# Editing a nanobody against an X8 domain

The target was an X8 domain from Pentapetalae: MLKDNNEVKTWCIAKPSSNETALSNNLQYACDNEMVDCGILEEGNACFCPNTLINHASIAMNLYYQANGHNYWDCDFMKSGLITISDPSYGDCKY

The starting binder was a nanobody (VHH) of 113 residues: DVQLQASGGGSVQAGGSLRLSCVASQNISGFYSKGWYRQVPGSQRERVALILLSLLIYAGSVEGRFTISRDNAKNSIYLQMNNLKPEDSAVYYCRAKNRKTYWGQGTQVTVSS

Predicted starting complex, target first:
């Protein structure tokens, strides 16, 4: 992985093929972490919309990945995560 | 700091029901994670039931028997425990999380066969 190409930021996103059980587990796992604040996913906050499980899980997985140092294994999520170098942010939601 | 007060534990025969309450010292309606954990001596605390954002999540061993709910006006969360089994005997703790994690003191649940 491009761990030390210092100018390249990476993000973790959910694979489009992830099923609801995986996404629910990922959301729970990431948001339960003591270093992660999933408050941005609450209604009325920037990353709430779209109100879908995949959107919320994807953002939570990234919060976890960013908080834990961008290691390859921090985005694995039982093979449901993808590392991207394209900023997945949208509207007012900053990944 | 937020303080959480758990109550409603007690002794009950197998097949019985209990309802646990957890009252917060201040408004927790905006805390994105709140729920119940339990612990038997010598083991780690295990998640029992959780309200995570809008999801209701249950441990497999309690699914169908336990129901978590909340009353934002009373700063409270509840755990309705039906069809109790001896294996459910534990100290039950409530937990709420936003940026920080807050734990209540426990309430003992004892289920006799």
């Amino acid at each position: 992985m491009l761990k030390d190409n210092n100018e390249v930021k990476t993000w973790c996103i959910a694979k489009p093929s992830s099923n609801e059980t995986a996404l629910s587990n990922n959301l729970q796992y990431a948001c339960d972490n003591e270093m992660v604040d999933c408050g941005i996913l609450e209604e009325g906050n920037a990353c709430f919309c779209p109100n879908t499980l995949i959107n919320h899980a994807s953002i939570a997985m990234n919060l976890y990945y960013q908080a834990n140092g961008h290691n390859y294994w921090d985005c694995d999520f039982m093979k449901s995560g993808l590392i991207t170098i394209s900023d997945p942010s949208y509207g007012d939601c900053k990944y | 700091d937020v303080q959480l007060q758990a109550s409603g534990g007690g002794s009950v025969q197998a097949g019985g029901s209990l309802r646990l309450s957890c009252v917060a010292s201040q408004n927790i309606s905006g805390f994105y994670s709140k729920g119940w954990y339990r612990q038997v001596p010598g083991s780690q605390r295990e998640r029992v039931a959780l309200i995570l954002l809008s999801l209701l999540i249950y441990a497999g061993s309690v699914e169908g028997r336990f129901t978590i709910s909340r009353d934002n006006a009373k700063n409270s969360i509840y755990l309705q425990m039906n069809n109790l089994k001896p294996e459910d005997s534990a100290v039950y703790y409530c937990r709420a999380k936003n940026r920080k994690t807050y734990w209540g003191q426990g309430t003992q649940v004892t289920v006799s066969s």

Numbering runs sequentially along each chain, without an antibody numbering scheme. All structures and binding effects here were computed, not observed.

The site combined helical target residues, including Ser24, Leu27, Gln28, Cys31, Asp32, Leu41, Leu53 and His56, with loop residues such as Glu34, Val36, Asp37, Cys38 and Glu42. At the start, the binder's CDR1 set Tyr32 against the stretch around Cys38, its CDR2 covered Leu27 and Gln28, and its CDR3 faced Asp32, Glu34 and Asp37. Each variant was made from the best design up to that point, called the current lead.

## Lys97Tyr

Introduced into the starting binder, Lys97Tyr produced a large loss in predicted binding. This CDR3 lysine had hydrogen-bonded to the backbone of target Asn33 and Val36, and with tyrosine the binder could not be placed reliably. A rigid ring probably could not imitate a flexible chain tipped with an ammonium group.

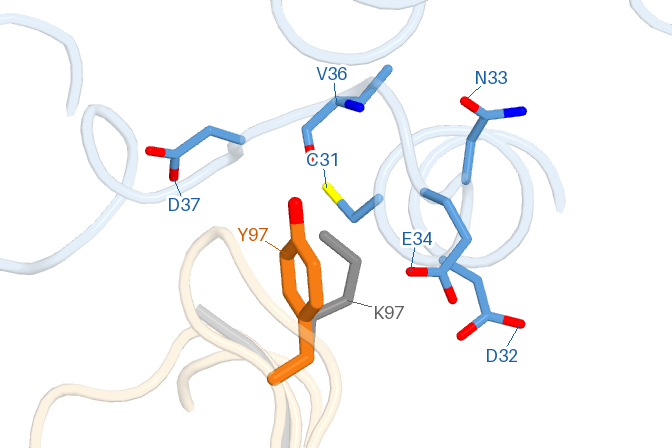
Lys97Tyr laid onto the earlier design's pose near target Asn33 and Val36, with the old side chain gray, the new one orange and target residues blue. Only one of the repeated predictions is pictured each time, with dashes for its possible hydrogen bonds; the text goes by what most predictions agree on, which may be fewer bonds.

## Tyr32Phe

The Tyr32Phe variant's predicted affinity sank far below the current lead's. In CDR1, Tyr32 had rested against target Cys31, Asp37, Cys38, Gly39 and Glu42 and hydrogen-bonded to the Val36 and Cys38 backbone. Phenylalanine gave no dependable pose. Since only the hydroxyl was removed, its hydrogen bonds were probably important.

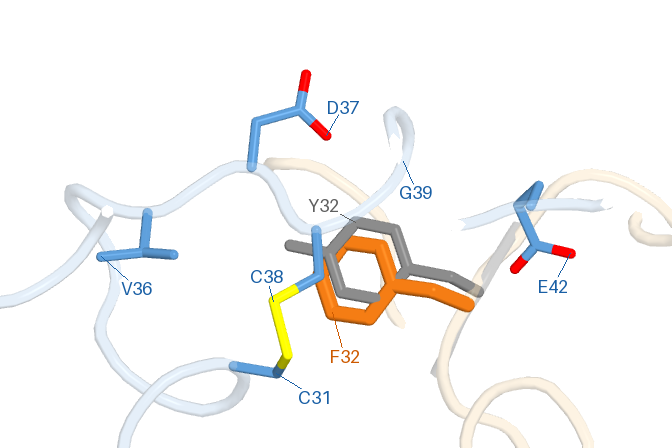
Tyr32Phe beside target Val36, Cys38 and Glu42.

## Leu52Tyr

In this binder, Leu52Tyr was a major setback for modelled binding. The CDR2 leucine had lain against target Leu27 and Gln28, whereas the variant's placement was uncertain. The larger, more polar tyrosine may not have fitted against the helix.

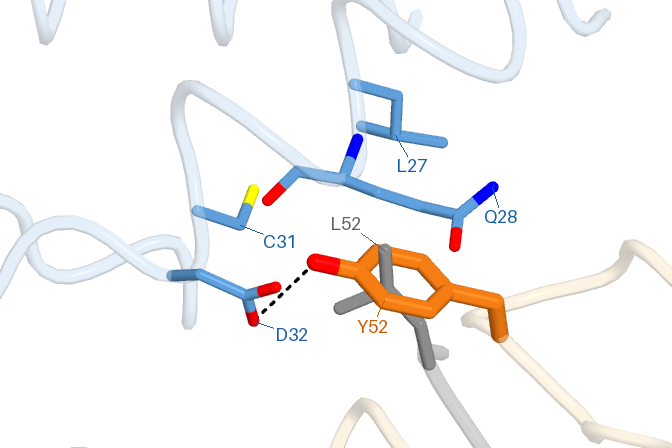
Leu52Tyr beside target Leu27 and Gln28.

## Phe31Arg

Phe31Arg produced a large loss in computed binding. This CDR1 phenylalanine had only grazed target Glu42, and arginine left no reliable pose despite the nearby acids. So slight a contact did not explain the loss.

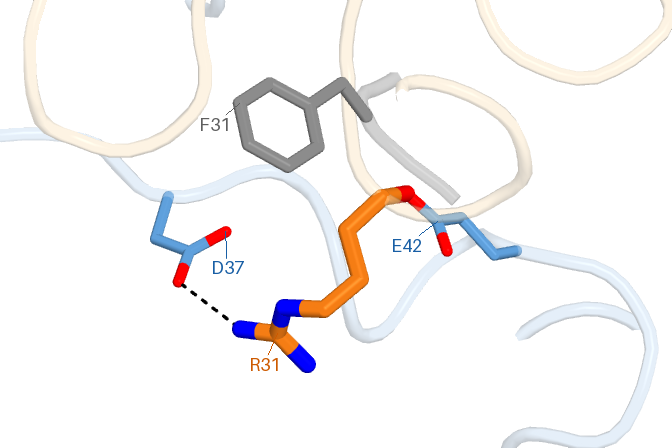
Phe31Arg with target Asp37 and Glu42.

## Arg95Gln

The Arg95Gln variant's expected affinity fell below the current lead's. Arg95 in CDR3 had formed salt bridges with target Asp32 and Glu34, while neutral glutamine held no lasting contact. Binder Tyr32 also lost its backbone hydrogen bonds to target Val36 and Cys38, though CDR2 gained some packing. Charge pairing probably helped to seat the binder.

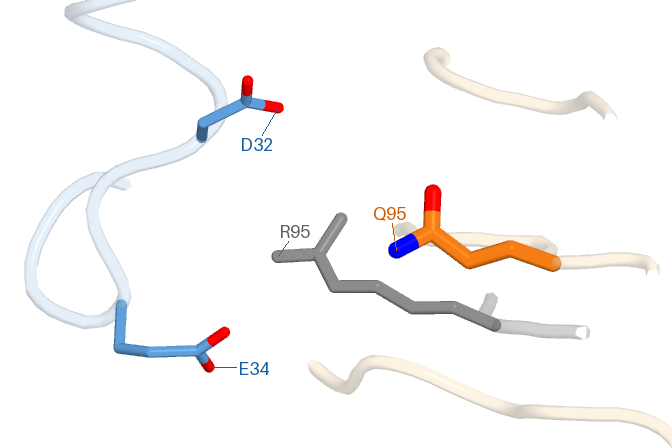
Arg95Gln with target Asp32 and Glu34.

## Lys97Val

Lys97Val was a severe setback for predicted binding, and no trustworthy pose emerged. Valine could not replace the lysine's hydrogen bonds to the target's Asn33 and Val36 backbone. Together with the tyrosine result, this suggested a need for lysine's reach and charged tip.

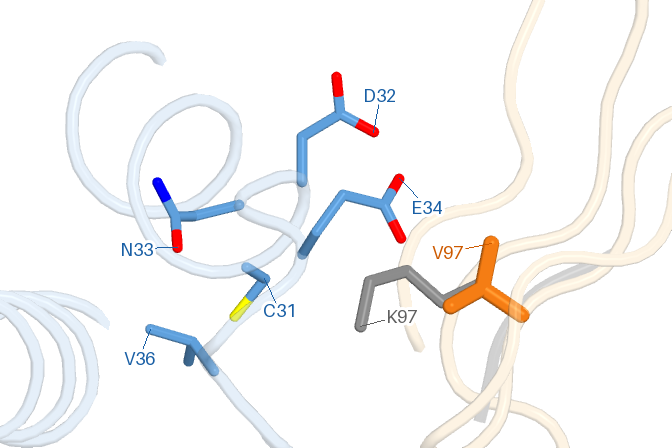
Lys97Val laid onto the earlier design's pose near target Asn33 and Val36.

## Thr101Tyr

Thr101Tyr produced no net change in modelled binding and was not kept. The CDR3 threonine had hydrogen-bonded to target Glu34. Tyrosine instead bonded to the Asp32 backbone and leaned on both acids, while binder Arg99 lost contact with target Asp37. Gains and losses apparently cancelled.

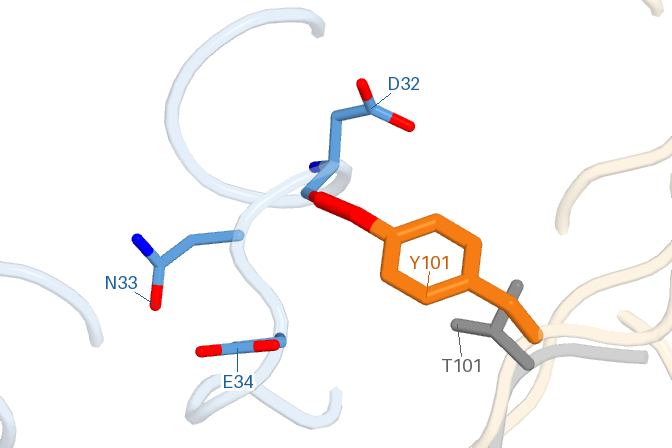
Thr101Tyr with target Asp32, Asn33 and Glu34.

## Leu55Phe

The Leu55Phe variant's predicted affinity rose above the current lead's. The CDR2 leucine had only brushed target Ser24, Leu27 and Leu53, whereas phenylalanine settled against Leu27, Thr52, Leu53 and His56. The broader ring probably covered this partly hydrophobic patch better.

Binder Ser54 also gained a hydrogen bond to target Asn51, although Ile57 lost contact with target Gln28 and Lys97 lost its bond to target Val36. This variant became the current lead.

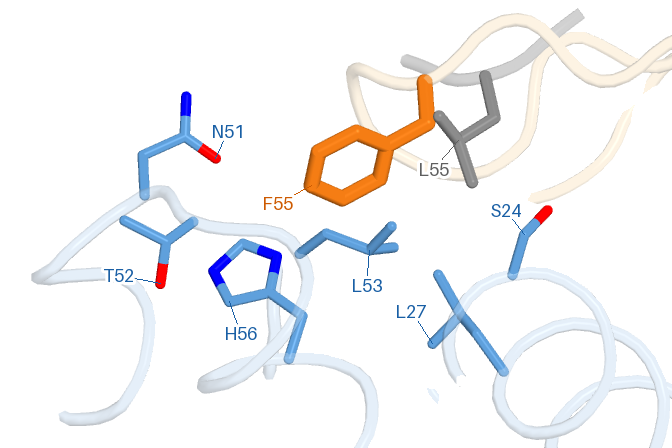
Leu55Phe against target Leu27, Thr52, Leu53 and His56.

## Phe55Tyr and Arg99Lys

Introduced together, Phe55Tyr and Arg99Lys were an improvement for computed binding. Tyr55 still lay against target Leu27 and Leu53, gave up Thr52, and now hydrogen-bonded to His56. In CDR3, Lys99 touched target Asp37 without the salt bridge that arginine had made in the current lead.

The binder's Ile57 and Lys97 recovered their lost contacts, while Ser54 let go of target Asn51. The new hydroxyl offered a plausible explanation, but neither edit was tested alone. Both were carried forward.

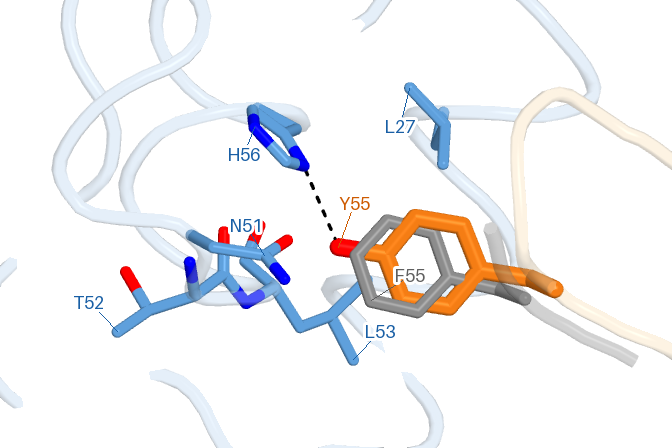
Phe55Tyr beside target Leu27, Leu53 and His56.

## Phe31Tyr

Phe31Tyr left predicted binding essentially unchanged and was not adopted. The faint contact with target Glu42 disappeared and nothing replaced it. Given the arginine result, an aromatic ring here may have supported the binder's own loop.

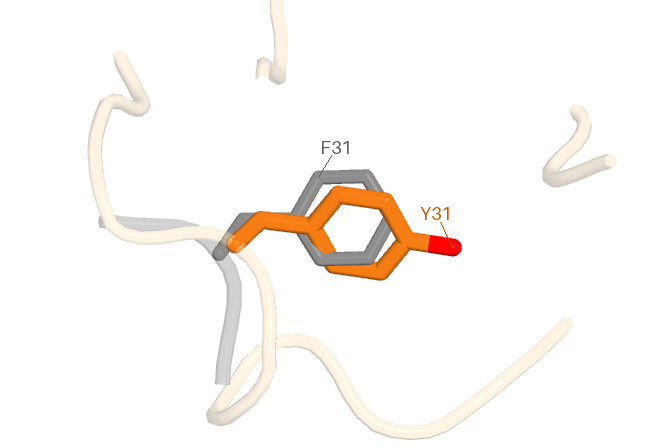
Phe31Tyr, with no target residue close enough to be drawn.

## Arg95Tyr and Lys99Arg

With Arg95Tyr and Lys99Arg, expected affinity dropped below the current lead's. A hydrogen bond from Tyr95 replaced the salt bridge to target Asp32, and Arg99 only skimmed target Glu34 and Asp37. The binder's framework added contacts from Tyr37 to target Asp32 and from Arg47 to Gln28. Losing the charge at position 95 fitted the glutamine result, though the two edits could not be separated.

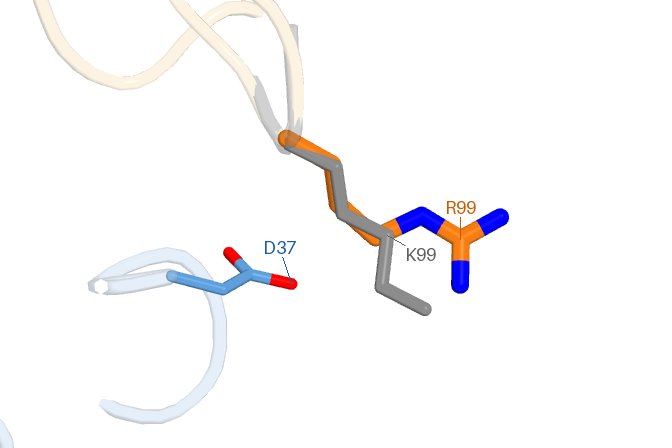
Lys99Arg beside target Asp37.

## Tyr32Asp

Tyr32Asp was a setback for modelled binding. Aspartate kept packing and a backbone hydrogen bond at target Cys38, but lost the ring's wider contacts and brought negative charge close to target Asp37. Reduced coverage and repulsion probably both contributed.

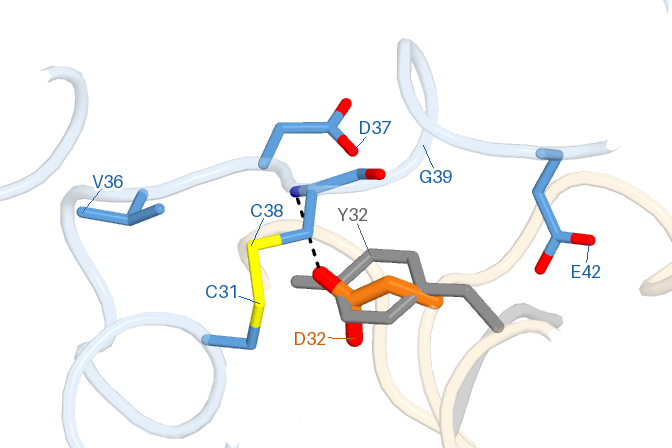
Tyr32Asp near target Asp37 and Cys38.

## Ile57Tyr

Ile57Tyr produced a gain in predicted binding. The CDR2 isoleucine had touched only target Gln28, while tyrosine spanned Gln28 and Ser24, one helical turn apart. The longer side chain probably helped by covering more of the helix. This variant became the current lead.

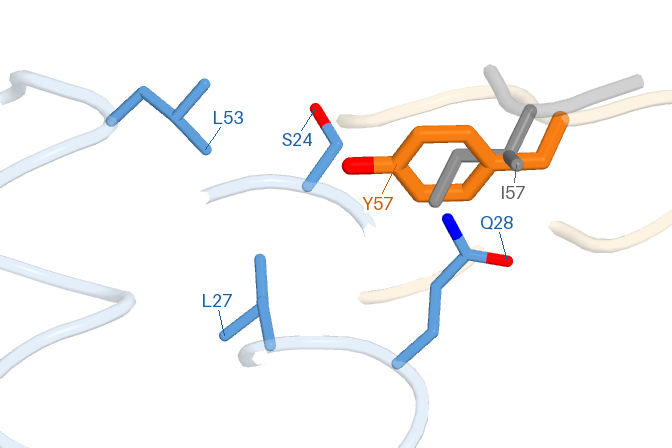
Ile57Tyr against target Ser24 and Gln28.

## Lys100Gly

The Lys100Gly variant's computed affinity stayed level with the current lead's, and the edit was dropped. Neither residue at this CDR3 position made a persistent target contact, which probably explained the tolerance. Binder Tyr32 did lose its packing against target Cys31.

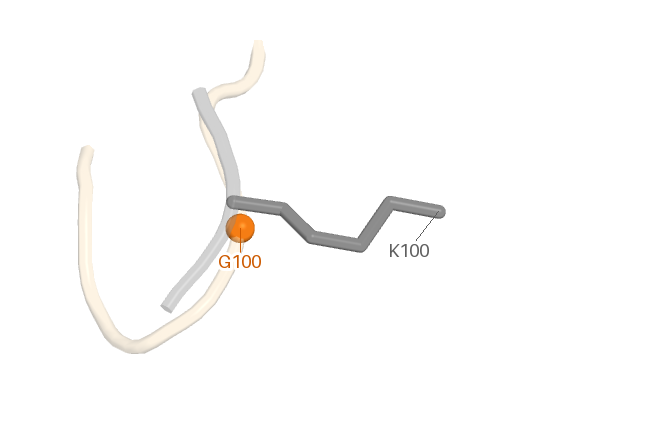
Lys100Gly, with no target residue near enough to be shown.

## Leu50Ile and Tyr55Leu

Together, Leu50Ile and Tyr55Leu were a neutral change for predicted binding and were not retained. Either residue at CDR2 position 50 merely grazed target Gln28, while Leu55 lost the tyrosine's contacts with target Leu27, Leu53 and His56. Binder Tyr32 and Tyr57 also shed contacts. New ones, from framework Tyr37 to target Asp32 and from Arg47 to Gln28, may have compensated.

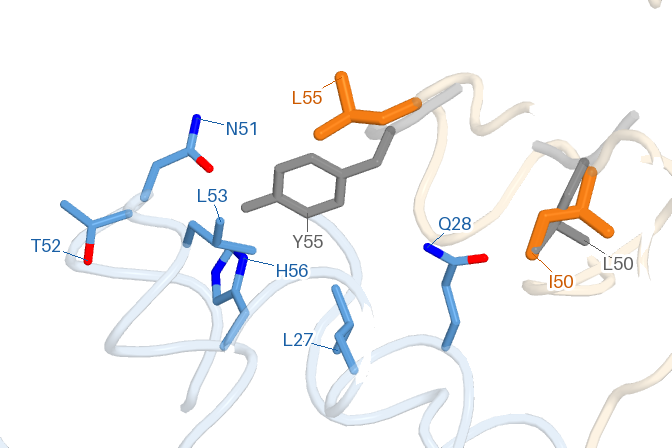
Tyr55Leu and Leu50Ile with target Leu27, Gln28, Leu53 and His56.

## Tyr32Asn

Tyr32Asn produced a loss in modelled binding. Asparagine hydrogen-bonded to target Asp37 and touched Cys38, but lost the tyrosine's backbone bonds and most of its packing. Because this neutral residue also fell short, repulsion was unlikely to be the whole explanation for aspartate. The position seemed to need both ring and hydroxyl.

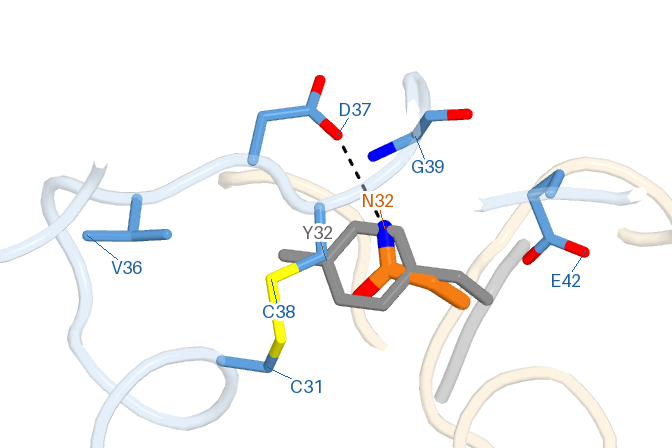
Tyr32Asn near target Asp37 and Cys38.

## Gly30Tyr and Tyr55Leu

With Gly30Tyr and Tyr55Leu, predicted affinity sank below the current lead's. Gly30 in CDR1 had lightly touched target Glu42, and neither new residue made a stable target contact. Binder Tyr32 lost contacts with target Cys31 and Glu42, while binder Tyr37 and Arg95 gained hydrogen bonds to target Asp32. Tyr55Leu had been tolerated alongside Leu50Ile, so the loss could not be assigned to it alone.

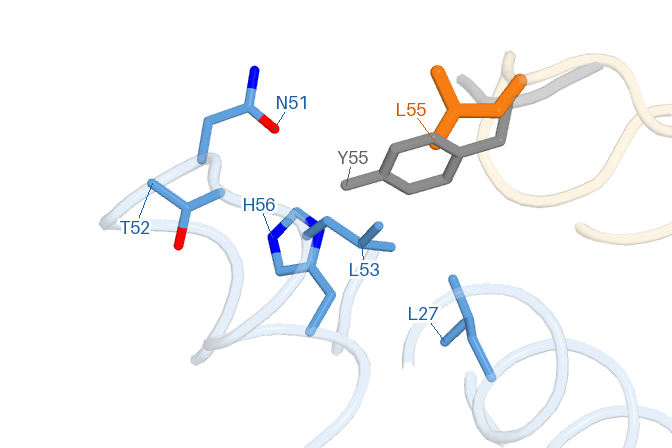
Tyr55Leu with target Leu27, Leu53 and His56.

## The final design

The best design carried Leu55Tyr, Ile57Tyr and Arg99Lys. Its interface was modelled with confidence, and its predicted binding was far better than that of the starting binder.

Its sequence was: DVQLQASGGGSVQAGGSLRLSCVASQNISGFYSKGWYRQVPGSQRERVALILLSYLYYAGSVEGRFTISRDNAKNSIYLQMNNLKPEDSAVYYCRAKNKKTYWGQGTQVTVSS

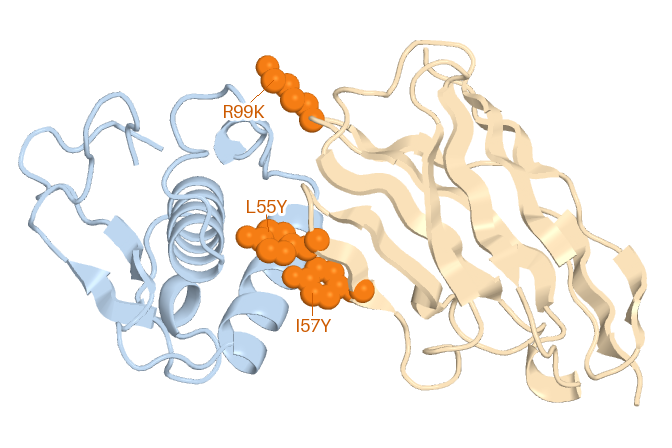
The whole final complex, with the target pale blue, the binder pale orange and side chains that differ from the start as orange spheres.

## What this target wants from a binder

The predictions favored tyrosine at binder position 32, where it covered the target's Cys38 region and hydrogen-bonded to its backbone. In CDR3, they favored positive side chains: Arg95 paired with target Asp32, and Lys97 reaching the Asn33 and Val36 backbone.

In CDR2, they favored leucine at position 52 and aromatic rings at 55 and 57, over the target's Leu27 and Leu53 patch and its Ser24 and Gln28 helix face respectively. The case for position 55 was less firm, since one variant gave up that ring without a net predicted loss. Binder Leu53 and Arg47 also contacted the target but were never varied, while positions 100 and 101 each tolerated the edit tried.

The changes to avoid, by these predictions, were removing the ring or hydroxyl of Tyr32, neutralizing position 95 or 97, putting a bulky tyrosine at 52, and replacing the aromatic residue at 31 with arginine.